The target is a DUF1631 domain-containing protein from Alteromonadales, and its sequence here may cover only one domain: MTKSLLSKLKLSTRPEKTSENPTLKKREKLLTKLNQQLAMAQSHVAGETHTVFKEKWQKNAETGVQEKIQIPKKVSLWFYLRNNQYFFEVRYGNKPLELSKGNHAIEVGEKENLVSTITTVIEAVVAGELDPLLDKVTSHLSKKK

The starting design is a minibinder of 63 residues: SYEFIRQTGRNMNVRQLARLVRYLERRIREGEADPYARDDLAILQESFVEKKAADAARRHHHH

The site is almost entirely helical and draws on two stretches of the target. The first runs from Thr18 to Gln42 and offers nonpolar Leu24, Leu31 and Leu38 among polar or charged residues such as Asn21, Arg27, Glu28 and Asn35. The second runs from Val115 to Asp131, with nonpolar Ile122, Val126 and Ala127 near Thr119 and the acidic Glu123 and Glu129.

Every structure and every effect on binding described here is predicted by computation, and none is measured. Each variant makes one replacement in the working design, the best binder up to that point, and is compared with it.

## Variant 1: p.Met12Phe

The replacement p.Met12Phe, in the loop after the binder's first helix, improves predicted binding. The starting design cannot be placed reliably on the target, so Met12 has no contacts to compare. Phe12 settles against target Leu38, Thr119, Ile122 and Glu123, touching both stretches of the site. A broad, rigid ring probably anchors the binder here in a way that flexible methionine does not. Phe12 is carried forward.

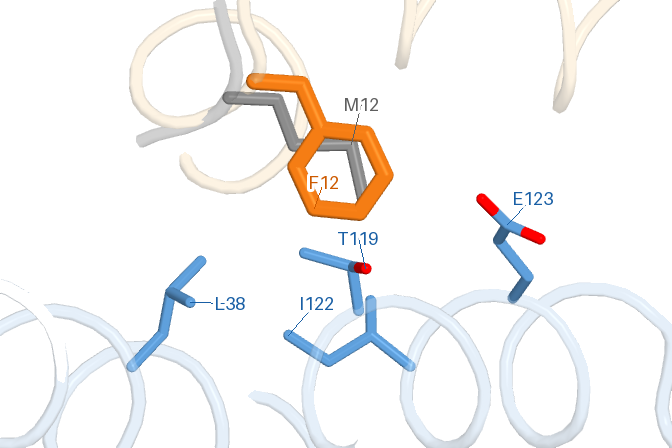
The p.Met12Phe replacement, with the old side chain in gray, the new one in orange, and target Leu38, Thr119, Ile122 and Glu123 in blue. In every panel, a dashed line is a polar contact in that particular model; the text counts only contacts that most of the models share.

## Variant 2: p.Asn11Asp

With p.Asn11Asp in the first helix, the variant ranks far worse. Binder Asn11 only grazes target Asn35, Leu38 and Gln42, yet with Asp11 the binder no longer has a dependable position on the target. Aspartate is nearly the same shape, but it carries a negative charge and its side chain cannot donate a hydrogen bond. Either difference could be costly beside these uncharged target residues. Asn11 stays.

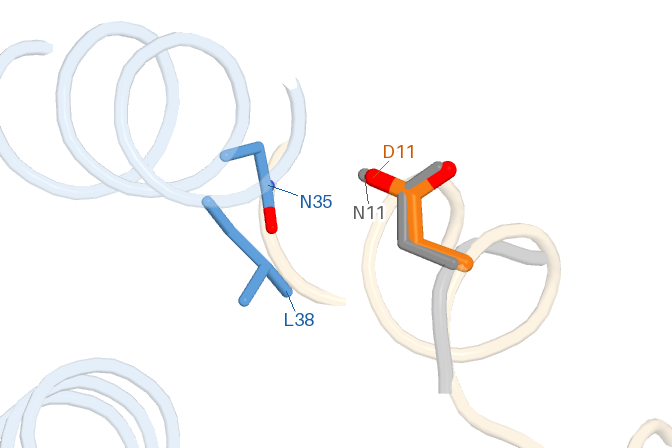
The p.Asn11Asp variant overlaid on the earlier design's pose, with target Asn35 and Leu38.

## Variant 3: p.Phe4Tyr

Predicted binding is improved by p.Phe4Tyr, also in the first helix. Both rings lie against target Glu28 and Leu31, so the new contacts arise elsewhere: binder Tyr36 meets target Asn21, and binder Asp40 forms a salt bridge with target Arg27. The added hydroxyl may suit a partly polar setting while the ring still covers the leucine, although the local contacts do not show why the variant gains. Tyr4 joins Phe12 in the working design.

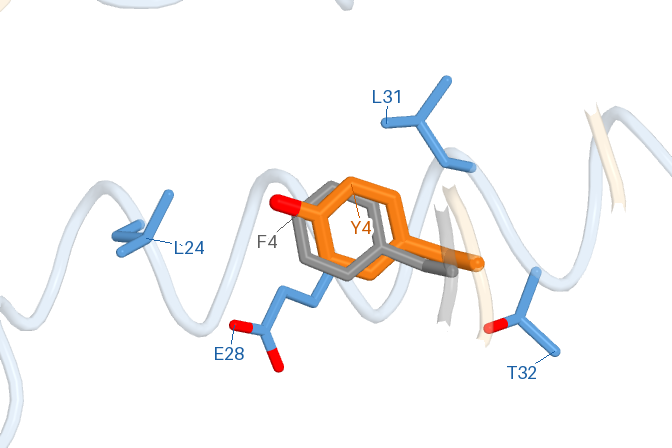
The p.Phe4Tyr replacement beside target Leu24, Glu28, Leu31 and Thr32.

## Variant 4: p.Arg19Tyr

In the second helix, p.Arg19Tyr sharply reduces predicted binding. Binder Arg19 makes a salt bridge with target Glu123, whereas the Tyr19 variant has no trustworthy docked arrangement. Tyrosine has neither the positive charge nor the flexible reach of arginine, which suggests that the charge pair helps hold the binder in register. The replacement is dropped.

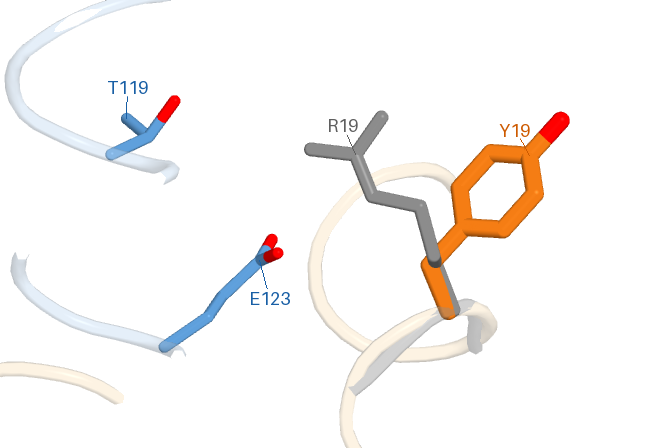
The p.Arg19Tyr variant superimposed on the earlier design's pose, with target Thr119 and Glu123.

## Variant 5: p.Arg27Gly

The variant carrying p.Arg27Gly, further along the binder's second helix, ranks much worse. Binder Arg27 lightly brushes target Ala127 and Glu129, and glycine keeps no consistent contact. Nearby, binder Tyr23 loses its hydrogen bond and packing with target Glu129, and binder Leu24 leaves target Ala127.

Other contacts appear without making up the loss: binder Asn11 and Pro35 touch target Leu38 and Leu24, respectively, and binder Tyr36 hydrogen bonds to target Glu28. Glycine tends to destabilize helices, so a loosened second helix could explain this wider rearrangement. The working design keeps its arginine.

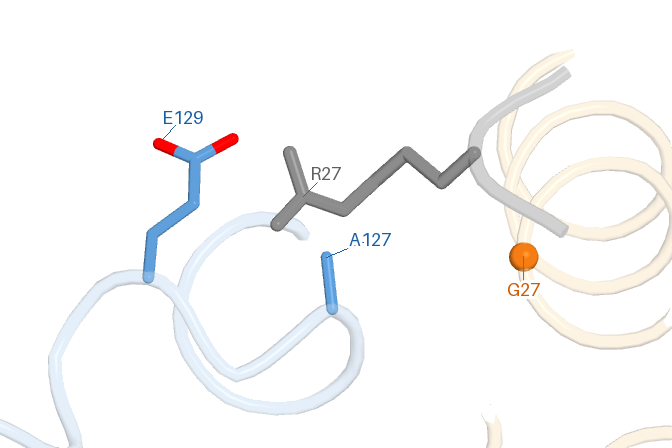
The binder's p.Arg27Gly replacement near target Ala127 and Glu129.

## Variant 6: p.Phe12Arg

At the binder's loop position, p.Phe12Arg greatly reduces predicted binding. Phe12 rests on target Thr119, Ile122 and Glu123 in the working design, but with Arg12 the binder's placement becomes uncertain. Although a nearby glutamate might seem to invite a positive charge, this spot appears to need a nonpolar surface against the isoleucine and the carbon portions of its neighbors. Phe12 is retained.

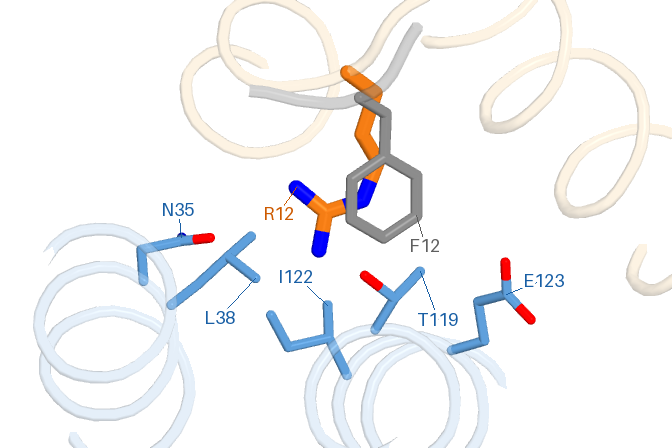
The p.Phe12Arg replacement with target Asn35, Leu38, Thr119, Ile122 and Glu123.

## Variant 7: p.Thr8Glu

Introducing p.Thr8Glu into the first helix gives a variant that ranks far worse. Binder Thr8 makes only glancing contact with target Ile122, and Glu8 leaves the complex without a reliable arrangement. A light contact need not mean that there is room to spare. The longer, charged glutamate may crowd the interface or bring a carboxylate against nonpolar surface. Thr8 remains.

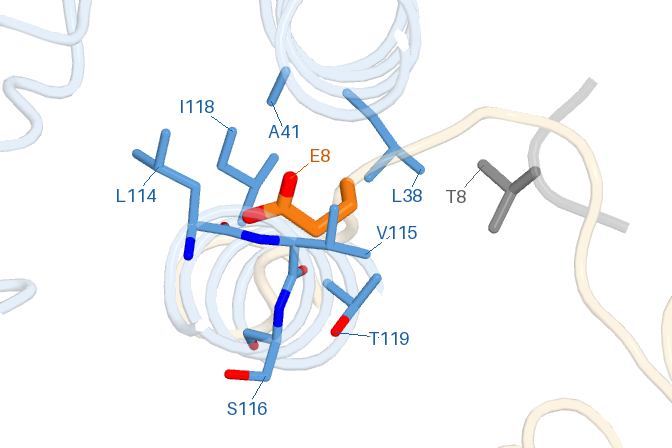
The p.Thr8Glu variant overlaid on the earlier design's pose, with target residues including Leu38, Val115, Ile118 and Thr119.

## Variant 8: p.Phe12Tyr

Predicted binding is strongly reduced by p.Phe12Tyr in the loop. Where Phe12 touches target Thr119, Ile122 and Glu123, Tyr12 keeps only Glu123, and binder Tyr23 also stops packing against target Glu129. The extra hydroxyl probably lacks space or a hydrogen bond partner and displaces the ring. The same chemical change that helps at binder position 4 is thus unfavorable here, and it is not kept.

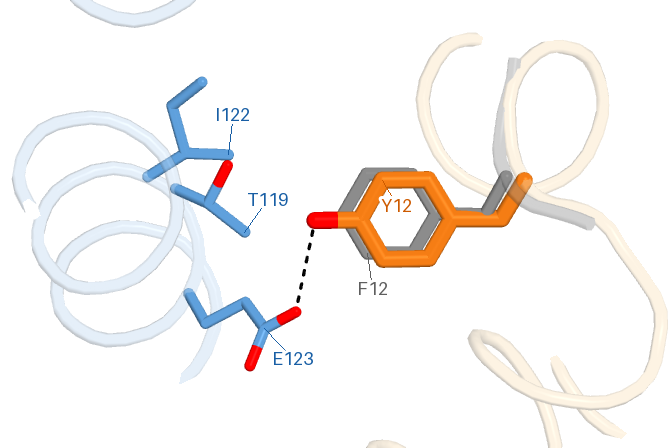
The p.Phe12Tyr replacement with target Thr119, Ile122 and Glu123, with the earlier binder superimposed on the variant's pose.

## Variant 9: p.Ala37Val

With p.Ala37Val in the third helix, the variant ranks far better. Binder Ala37 has no persistent contact with the target, while Val37 reaches target Ala127. The branched side chain plausibly fills a small nonpolar gap that alanine leaves open.

Elsewhere, binder Asn11 gains a hydrogen bond to the backbone of target Asn35. Binder Tyr23 and Tyr36 give up packing on target Glu129 and Asn21, respectively, and the salt bridge between binder Asp40 and target Arg27 disappears. The benefit may therefore include a shift in how the whole binder sits. Val37 is carried forward with Tyr4 and Phe12.

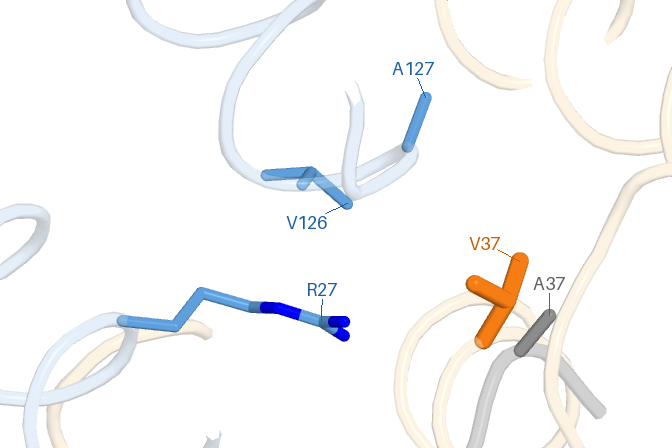
The p.Ala37Val replacement beside target Arg27, Val126 and Ala127.

## Variant 10: p.Gln16Arg

The second-helix replacement p.Gln16Arg reduces predicted binding. Binder Gln16 skims target Val115, Thr119 and Glu123, and Arg16 lies more fully against Thr119 without forming a salt bridge to Glu123. These contacts do not explain the decline, though confining a long, charged side chain without a partner is one possible cost. Gln16 stays.

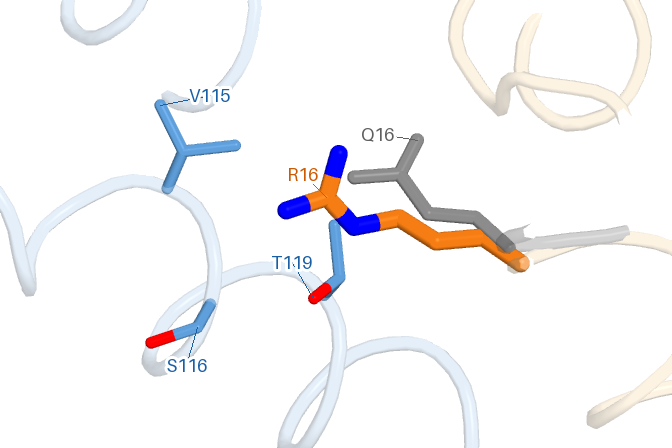
The p.Gln16Arg replacement near target Val115, Ser116 and Thr119.

## Variant 11: p.Leu20Ser

One helical turn further on, p.Leu20Ser ranks worse than the working design. Binder Leu20 leans on target Glu123, and Ser20 keeps that contact while adding a hydrogen bond to the same residue. Such a bond competes with water and may be worth less than leucine's larger nonpolar surface. Serine is also less favorable in a helix. Leu20 is retained.

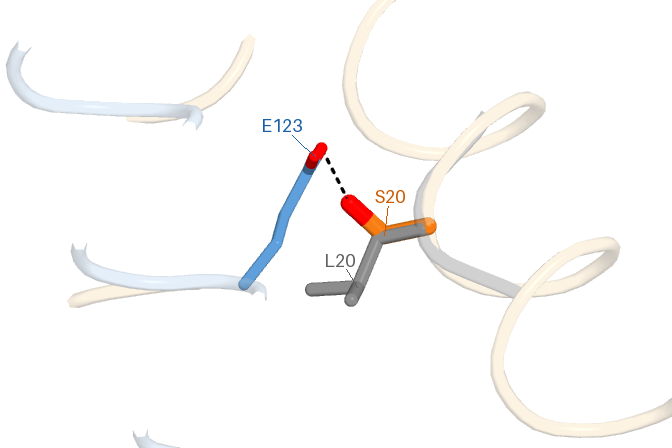
The p.Leu20Ser replacement next to target Glu123.

## Variant 12: p.Tyr36Phe

Predicted binding is essentially unchanged by p.Tyr36Phe in the third helix. Binder Tyr36 sits against target Thr18 and Leu24, and Phe36 touches both of these as well as Asn21. The hydroxyl appears dispensable, and the added contact brings no clear benefit. The working design keeps Tyr36.

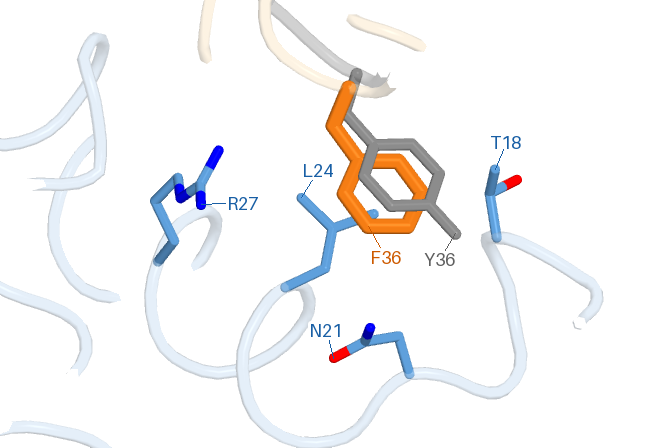
The p.Tyr36Phe replacement with target Thr18, Asn21, Leu24 and Arg27.

## Variant 13: p.Tyr23Phe

In the second helix, p.Tyr23Phe leads to reduced predicted binding. Either ring covers target Ala127, but only Tyr23 hydrogen bonds to target Glu129. Binder Phe12 also loses contact with target Glu123. A new salt bridge from binder Arg27 to target Glu129 and a hydrogen bond from the backbone of binder Thr8 to target Asn35 do not compensate. This hydroxyl probably matters because, unlike that of Tyr36, it has an acceptor on the target in the working design. Tyr23 remains.

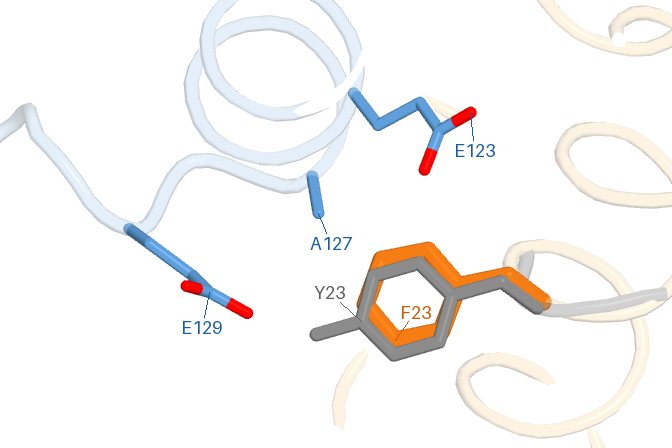
The p.Tyr23Phe replacement beside target Glu123, Ala127 and Glu129.

## Variant 14: p.Tyr36Leu

The p.Tyr36Leu variant ranks about level with the working design. From the third helix, Leu36 preserves tyrosine's contacts with target Thr18 and Leu24 and adds target Arg27, while binder Asn11 loses a hydrogen bond to target Asn35. Since tyrosine, phenylalanine and leucine perform alike, this position seems to accept sizable hydrophobic side chains with or without a ring. The replacement is not adopted.

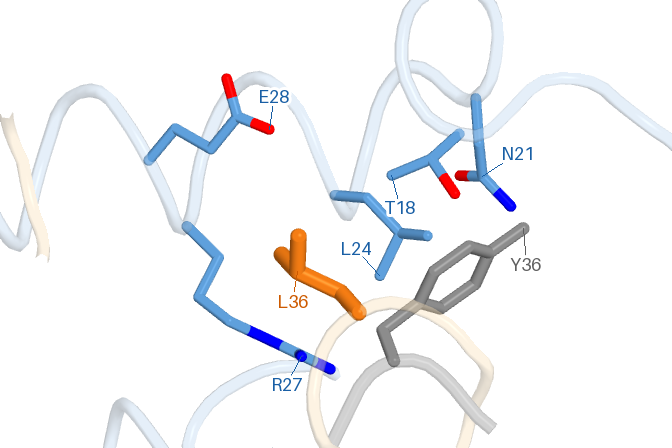
The p.Tyr36Leu replacement with target Thr18, Asn21, Leu24, Arg27 and Glu28.

## Variant 15: p.Phe12Leu

Back in the loop, p.Phe12Leu ranks much worse. Binder Phe12 spans target Leu38, Thr119, Ile122 and Glu123, whereas Leu12 reaches only Thr119. Binder Gln16 gains a hydrogen bond to that threonine, which does not offset the loss. Taken with methionine, arginine and tyrosine, this result suggests that hydrophobicity alone is insufficient and that the spot suits a flat, wholly nonpolar ring. Phe12 stays.

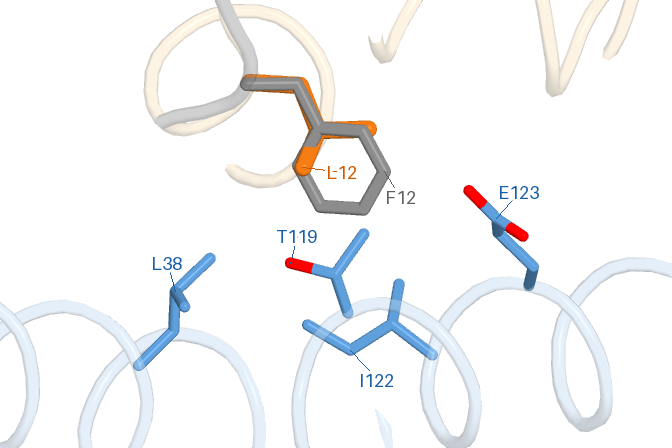
The p.Phe12Leu replacement among target Leu38, Thr119, Ile122 and Glu123.

## Variant 16: p.Ile5Val

With p.Ile5Val in the first helix, predicted binding is greatly reduced. Binder Ile5 packs against target Val126, which the shorter Val5 scarcely reaches. Target Asn35 also loses its hydrogen bonds with binder Thr8, Asn11 and the backbone of Tyr4. In their place, binder Gln7 hydrogen bonds to Asn35, while binder Gln16 touches target Thr119 and binder Asp40 forms a salt bridge with target Arg27. Isoleucine's one extra carbon may set the first helix where its polar groups can align with Asn35. Ile5 is retained.

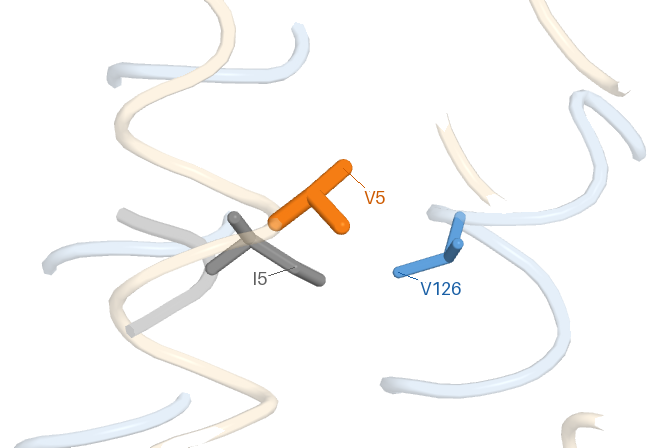
The p.Ile5Val replacement next to target Val126.

## The final design

The best design overall combines p.Phe4Tyr, p.Met12Phe and p.Ala37Val. It ranks far better than the starting design, and its interface is predicted with confidence.

Its sequence is: SYEYIRQTGRNFNVRQLARLVRYLERRIREGEADPYVRDDLAILQESFVEKKAADAARRHHHH

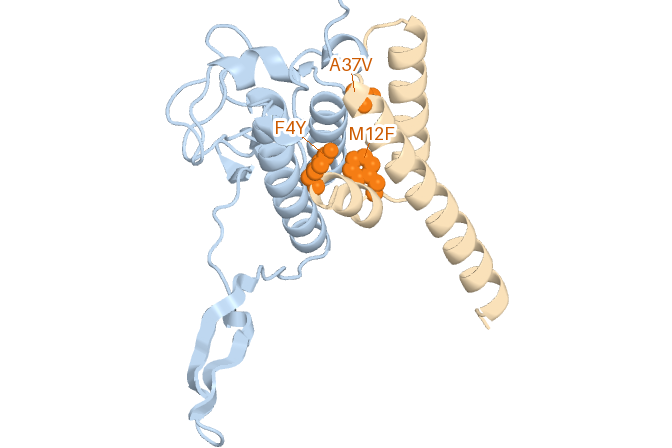
The whole final complex, with the target in pale blue, the binder in pale orange and the side chains that differ from the start as orange spheres.

## What the predictions favor

The predictions favor a binder that spans both stretches of the site with closely fitted nonpolar side chains. The clearest preference is for phenylalanine at binder position 12, against target Leu38, Thr119, Ile122 and Glu123. Isoleucine is favored at position 5 against target Val126, valine at 37 against target Ala127, and leucine at 20 against target Glu123. Tyrosine is preferred at position 4, over target Glu28 and Leu31, while position 36 accepts tyrosine, phenylalanine or leucine.

The favored polar residues have specific partners. Small, neutral Thr8 and Asn11 on the binder hydrogen bond to target Asn35, positively charged binder Arg19 pairs with target Glu123, and binder Tyr23 offers its hydroxyl to target Glu129.

The predictions disfavor acidic side chains at binder positions 8 and 11, arginine at 12 or 16, and glycine at 27. They also argue against adding a hydroxyl to the ring at 12, removing the one at 23, giving up the charge at 19, or shrinking the nonpolar side chains at 5, 12 and 20, even when a new hydrogen bond appears in exchange.